# Substitutions in a minibinder against a pyridoxamine 5'-phosphate oxidase N-terminal domain-containing protein

The binder covered a mixed surface on the target, a pyridoxamine 5'-phosphate oxidase N-terminal domain-containing protein. Acidic side chains on a strand and a loop lay beside a helix and further loops with exposed hydrophobic groups.

Target sequence, possibly one domain of the protein: MSTIPEKFADLFTVQKKAFAYLALVKKDGTPQVTPVWFDFDGMHIIINTARGRVKDKILHKHPKIALAIQDPDNAYRYIQVRGKVIAETEVGGYEMICQLNQKYHGNLNYPKRPEVRVTYEILPEHFSTMG

Starting 82-residue minibinder: SRYARILRRAIRLAKRLFPDAKFTKAVDAIAKKYGLSEAEVPKKKMIKIAKDVIKELKKQGDNQKSKVNIKMLESLIKALKK

Binder helix 1 directed its arginines at target Asp39 and Glu121, while binder helix 4 lay along target Val91, Glu95, Met96, Gln99 and Leu108. All structures and binding changes here were predicted by computation, and none was measured. Each variant was made from, and compared with, the best design so far, called the template. Substituted residues always belonged to the binder.

Variant 1. Asparagine in place of Leu17, with glutamine in place of Lys67, was predicted to boost binding. On helix 1, leucine had only brushed target Gln99, whereas asparagine hydrogen-bonded to it, a natural pairing of amides. Position 67 made no steady contact in either form, so Asn17 seemed the likelier contributor, though it was not tested alone. This variant became the template.

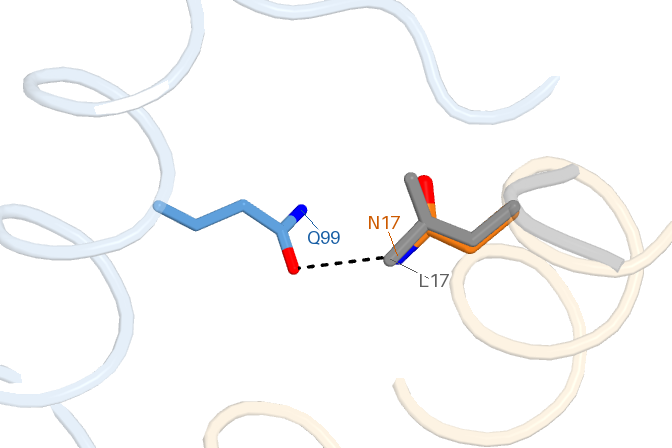
Asparagine (new, orange) in place of Leu17 (old, gray) near target Gln99 (blue), with the old binder laid onto the new pose. Dashes in these pictures mark polar contacts in a single prediction; the text goes by what most predictions agree on, which may be fewer bonds.

Variant 2. Tyrosine in place of Arg16 was predicted to diminish binding greatly. This helix 1 arginine had formed a salt bridge with target Asp39 and a hydrogen bond to the backbone of target Phe40. Tyrosine bonded to the backbone of target Phe12 and rested against target Phe40, Asp41 and Gly42, which apparently could not compensate.

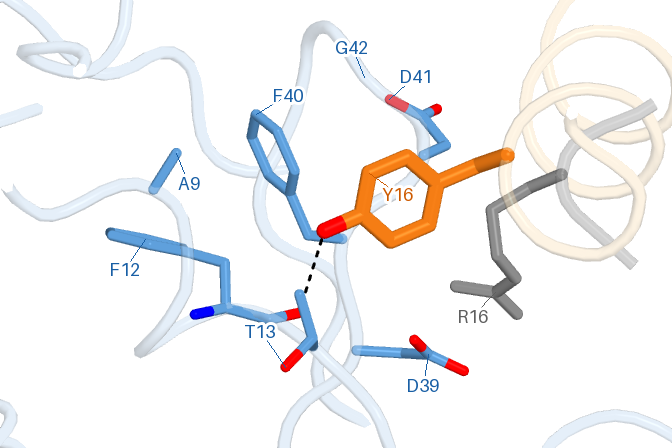
Tyrosine in place of Arg16, with target Phe12, Asp39, Phe40, Asp41 and Gly42.

Variant 3. With histidine in place of Gln64 and threonine in place of Met72, the modelled interface deteriorated. On helix 4, position 64 still lay against target Leu108. Methionine had spanned target Glu95, Met96 and Gln99, but threonine only grazed the glutamate. Its shorter reach was a plausible cause, although the histidine could not be excluded.

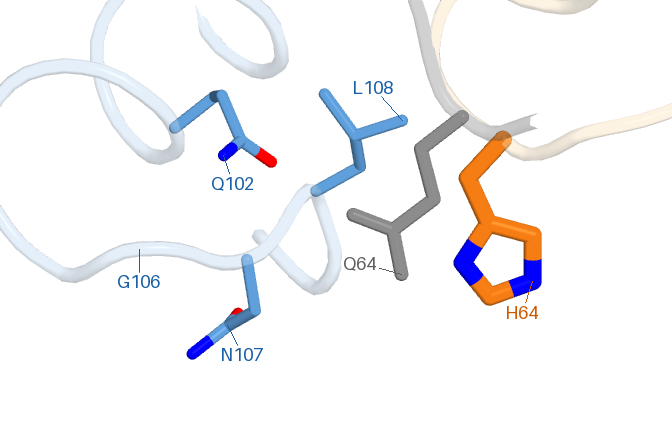
Histidine in place of Gln64, with target Gln102 and Leu108.

Variant 4. Leucine in place of Arg16 was predicted to be very harmful. Leucine could form neither the salt bridge to target Asp39 nor the backbone hydrogen bond to target Phe40, which it scarcely reached. This again suggested that arginine's polar tip mattered.

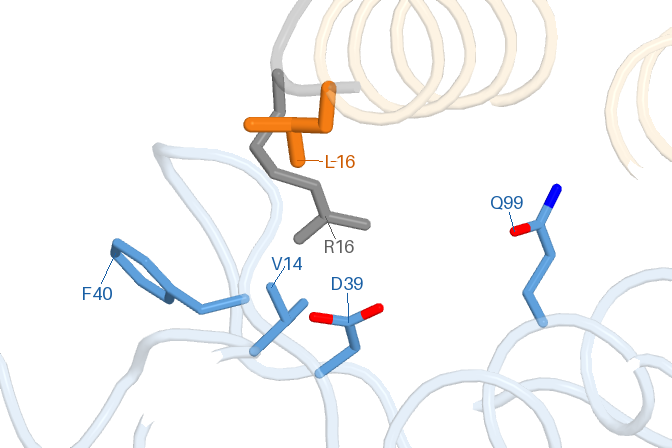
Leucine in place of Arg16, with target Val14, Asp39 and Phe40.

Variant 5. Proline in place of Arg12, with lysine in place of Arg16, was far inferior by the score. The arginines had engaged the target loop from Asp39 to His44, but this variant could not be placed reliably, leaving its contacts unknown. Proline may have disrupted helix 1, and lysine could not be judged separately.

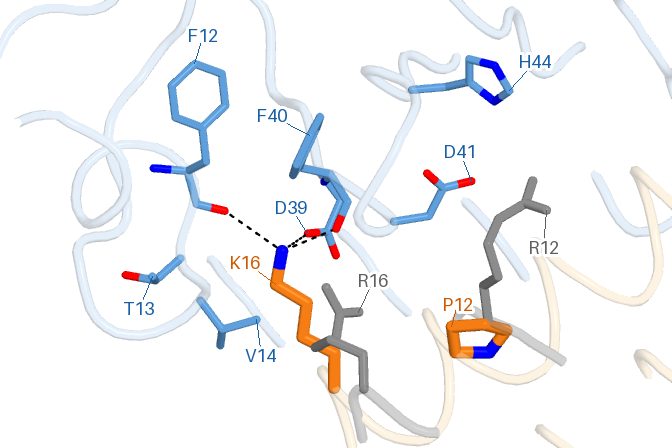
Proline in place of Arg12 and lysine in place of Arg16, with target Asp39, Phe40, Asp41 and His44.

Variant 6. The design with tryptophan in place of Gln64 and leucine in place of Ala79 was predicted to bind much worse. Position 64 kept its contact with target Leu108. However, Leu79 hardly met target Val91, where alanine had nestled, and binder Leu76 also lost that valine. Extra bulk at either position may have unseated helix 4.

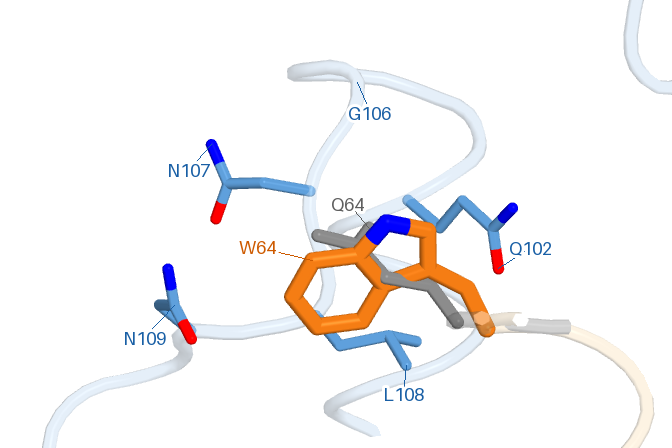
Tryptophan in place of Gln64, with target Gln102, Leu108 and Asn109.

Variant 7. Glutamine in place of Met72 was predicted to be harmless, without displacing the template. Packing against target Glu95, Met96 and Gln99 gave way to a hydrogen bond with that glutamine, which lost its bond to binder Asn17. Binder Arg9 gained contact with target Met96, so gains and losses may have balanced.

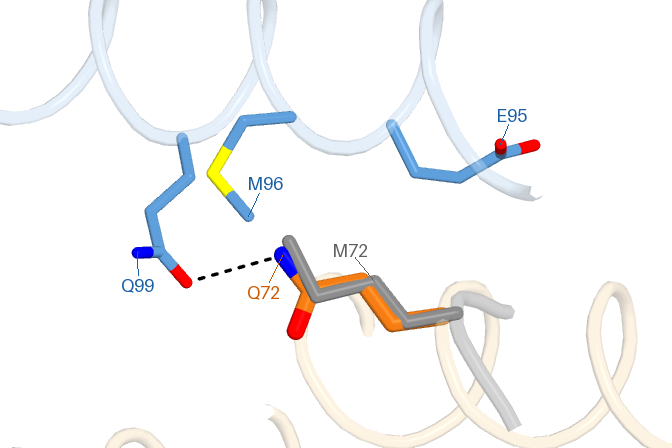
Glutamine in place of Met72, with target Glu95, Met96 and Gln99.

Variant 8. With tyrosine in place of Arg5 and tryptophan in place of Val68, the modelled interface deteriorated sharply. Tyrosine kept helix 1 against target Ala87 and Glu121 but removed a positive charge. On helix 4, tryptophan added contact with target Gln99 and a bond to the backbone of target Glu95, while binder Asn17 lost its hydrogen bond. Either lost charge or crowding could have been responsible.

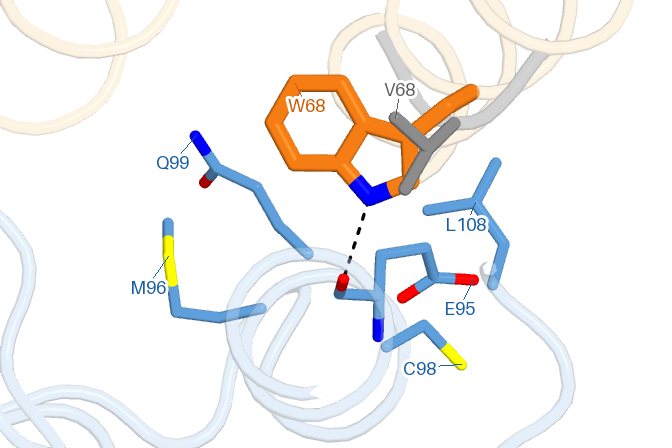
Tryptophan in place of Val68, with target Glu95, Gln99 and Leu108.

Variant 9. Isoleucine in place of Met72 was predicted to be helpful. It stayed against target Glu95 and Met96 while giving up target Gln99. Binder Leu13 gained target Met96 and binder Gln64 bonded to the backbone of target Leu108, although other helix 4 contacts lapsed. The branched side chain may have let the helices settle differently. This became the template.

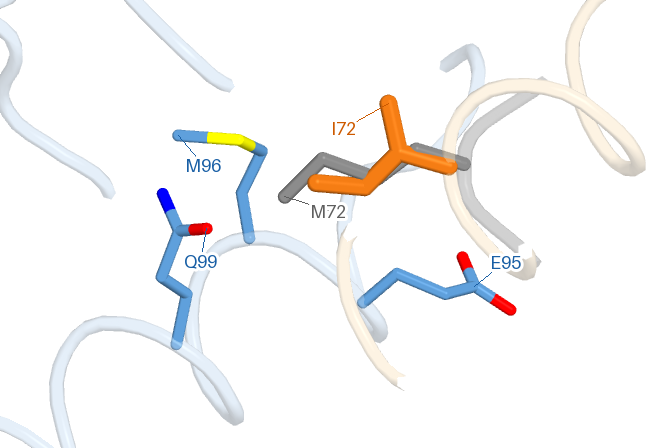
Isoleucine in place of Met72, with target Glu95, Met96 and Gln99.

Variant 10. Leucine in place of Arg2, with methionine in place of Ile72, was superior by the score. Arg2, early in helix 1, had lacked a steady partner, whereas leucine lightly touched target Ala87, Glu88 and Glu121. Position 72 still covered target Glu95 and Met96. Only Leu2 distinguished this design from variant 1, which pointed to it as the source of the gain, though its faint contacts explained little. This became the template.

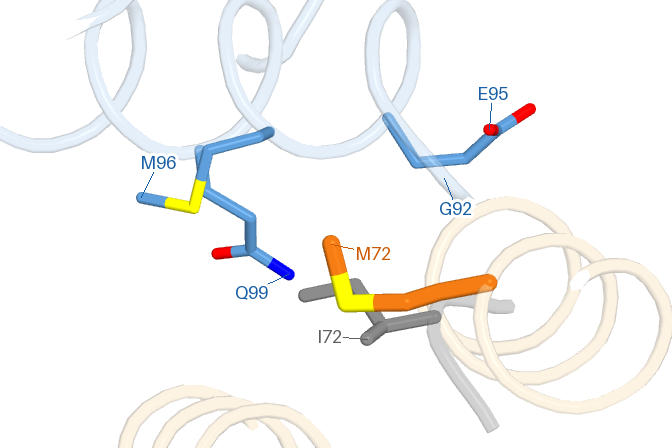
Methionine in place of Ile72, with target Gly92, Glu95, Met96 and Gln99.

Variant 11. Isoleucine in place of Arg5 and glutamine in place of Asn69 were together predicted to diminish binding severely. Isoleucine met target Ala87 but forfeited the salt bridge to target Glu121. The longer amide at position 69, on helix 4, lost the hydrogen bond to target Gln99. Either loss could have mattered.

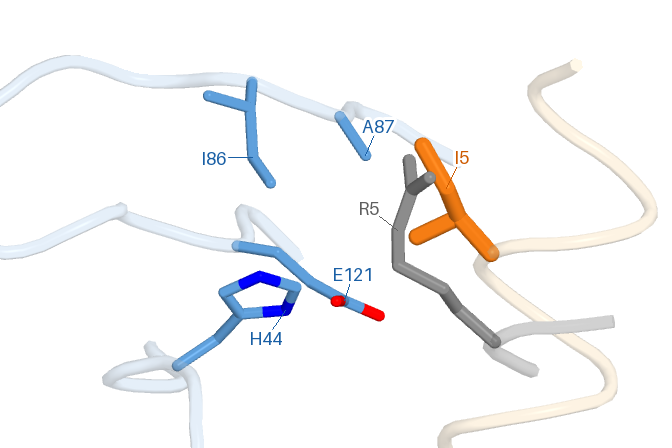
Isoleucine in place of Arg5, with target Ala87 and Glu121.

Variant 12. With threonine in place of Ile6, the design was predicted to bind far worse. Isoleucine had seated helix 1 against target Thr89 and Val91, both of which the smaller, more polar threonine merely skimmed. This patch appeared to need hydrophobic bulk.

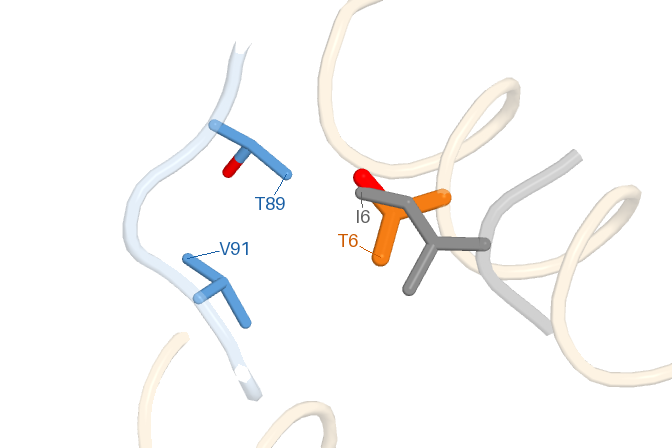
Threonine in place of Ile6, with target Thr89 and Val91.

Variant 13. Lysine in place of Leu13 was predicted to be highly harmful. Leucine, on helix 1, had rested against target Met96 and Gln99. Lysine instead paired with target Asp39, the pose shifted, and binder Arg16 lost its own salt bridge to that aspartate. The added charge seemed to compete with an existing anchor while abandoning a hydrophobic contact.

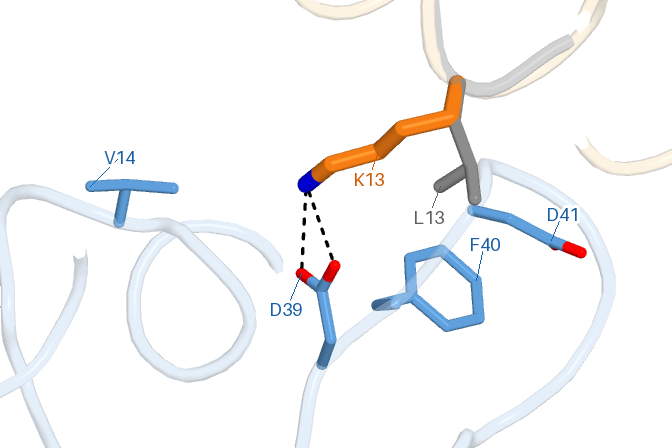
Lysine in place of Leu13 near target Asp39 and Asp41, with the old binder laid onto the new pose.

Variant 14. Phenylalanine in place of Ser75 was inferior by the score. Serine had hydrogen-bonded helix 4 to the backbone of target Gly92. The ring covered target Val91, Gly92 and Glu95, but binder Ile6, Asn17 and Gln64 lost contacts, suggesting that its bulk disturbed the wider fit.

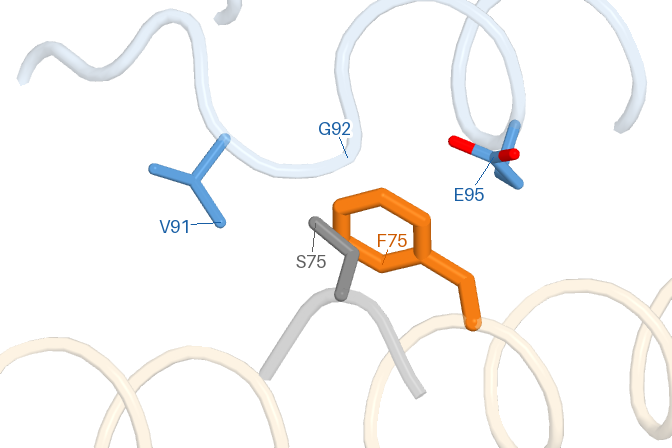
Phenylalanine in place of Ser75, with target Val91, Gly92 and Glu95.

Variant 15. Threonine in place of Asn17 and histidine in place of Met72 left predicted binding about the same. Threonine's hydroxyl preserved the hydrogen bond to target Gln99. Histidine kept target Glu95 and traded target Met96 for Gly92, apparently an acceptable exchange. The template was retained.

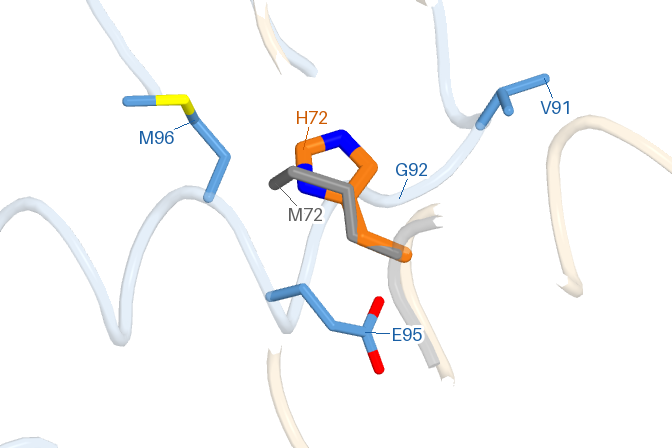
Histidine in place of Met72, with target Gly92, Glu95 and Met96.

Variant 16. Tyrosine in place of Glu40 and alanine in place of Lys44 were predicted to be harmless. These binder positions, in a loop and helix 3 respectively, had no steady target contact before or after, which probably explained the tolerance. Neither substitution was kept.

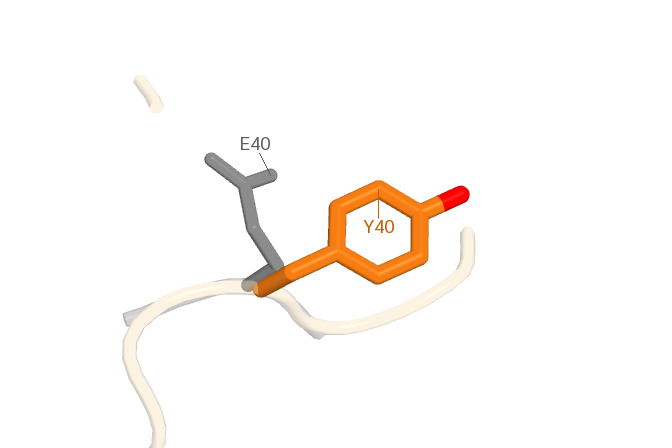
Tyrosine in place of binder Glu40, with no target residue close enough to draw.

Variant 17. With asparagine in place of Arg12 and threonine in place of Asn17, the design was about equal by the score. Position 12 lost its salt bridge to target Asp39 and its packing against target Asp41, and Thr17 only grazed target Gln99. A new salt bridge from binder Arg9 to target Asp41 may have compensated. The template stood.

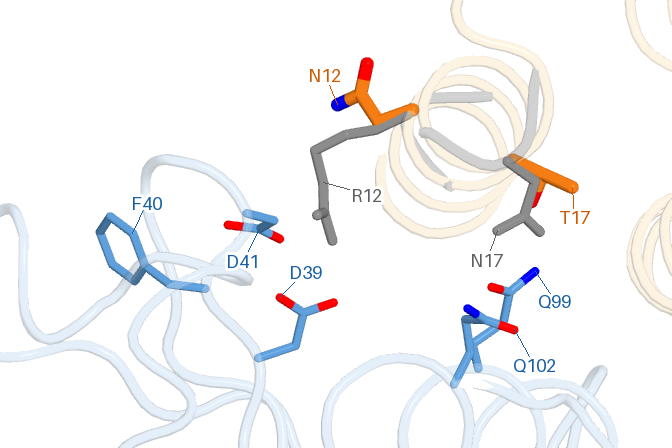
Asparagine in place of Arg12 and threonine in place of Asn17, with target Asp39, Asp41 and Gln99.

Variant 18. Glutamate in place of Ala21 and isoleucine in place of Leu57 were predicted to make little difference. These positions, on helices 2 and 3, had no steady target partner in either form, consistent with the neutral result. Neither substitution was carried forward.

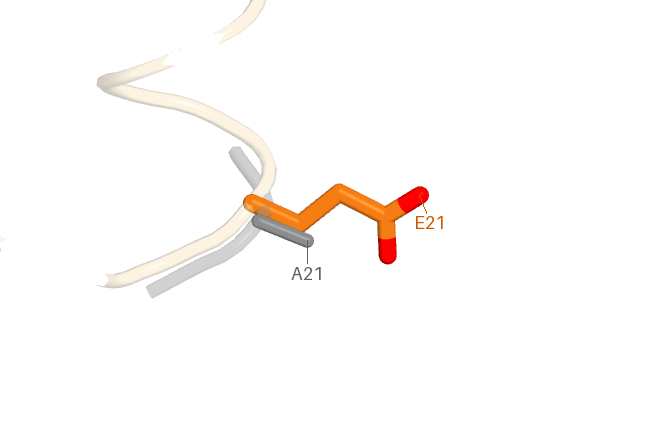
Glutamate in place of Ala21, with no target residue close enough to draw.

Variant 19. Glutamate in place of Gln64 left predicted binding essentially unchanged. It stayed against target Leu108 but lost the hydrogen bond to target Asn109, suggesting that this bond was dispensable. The template was retained.

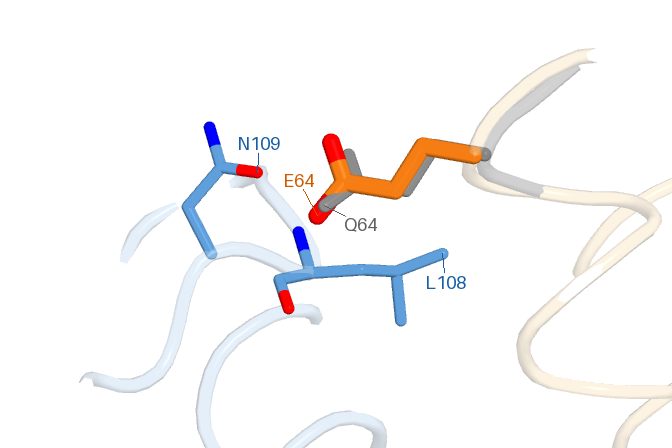
Glutamate in place of Gln64, with target Leu108 and Asn109.

The best design was variant 10, which had a confidently modelled interface and was predicted to bind far better than the start. It carried leucine in place of Arg2, asparagine in place of Leu17 and glutamine in place of Lys67.

Final sequence: SLYARILRRAIRLAKRNFPDAKFTKAVDAIAKKYGLSEAEVPKKKMIKIAKDVIKELKKQGDNQKSQVNIKMLESLIKALKK

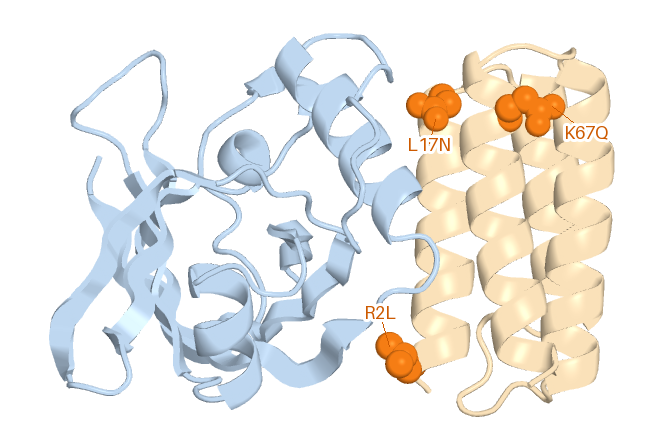
The final complex, with the target pale blue, the binder pale orange and side chains that differ from the start as orange spheres.

On binder helix 1, the predictions favored arginines facing the target's acids, with hydrophobic residues between them. The clearest cases were Arg16 at target Asp39, Ile6 at target Thr89 and Val91, and Leu13 at target Met96 and Gln99. Binder Arg5 and Arg9 paired with target Glu121 but were never tested individually, while Arg12 appeared replaceable. Leucine was favored at position 2 and, less certainly, a small hydrogen-bonding residue at 17.

On binder helix 4, the predictions favored serine over phenylalanine at 75, beside target Gly92. Keeping Val68, Asn69 and Ala79 compact also looked preferable, though that evidence came from paired substitutions. Position 72 accepted methionine, isoleucine and glutamine, as well as histidine in a paired test, with isoleucine ahead of methionine in direct comparison. The predictions argued against removing the charge at 16, adding one at 13, making 6 smaller and polar and, tentatively, placing proline in helix 1 or bulky rings at the close contacts of helix 4.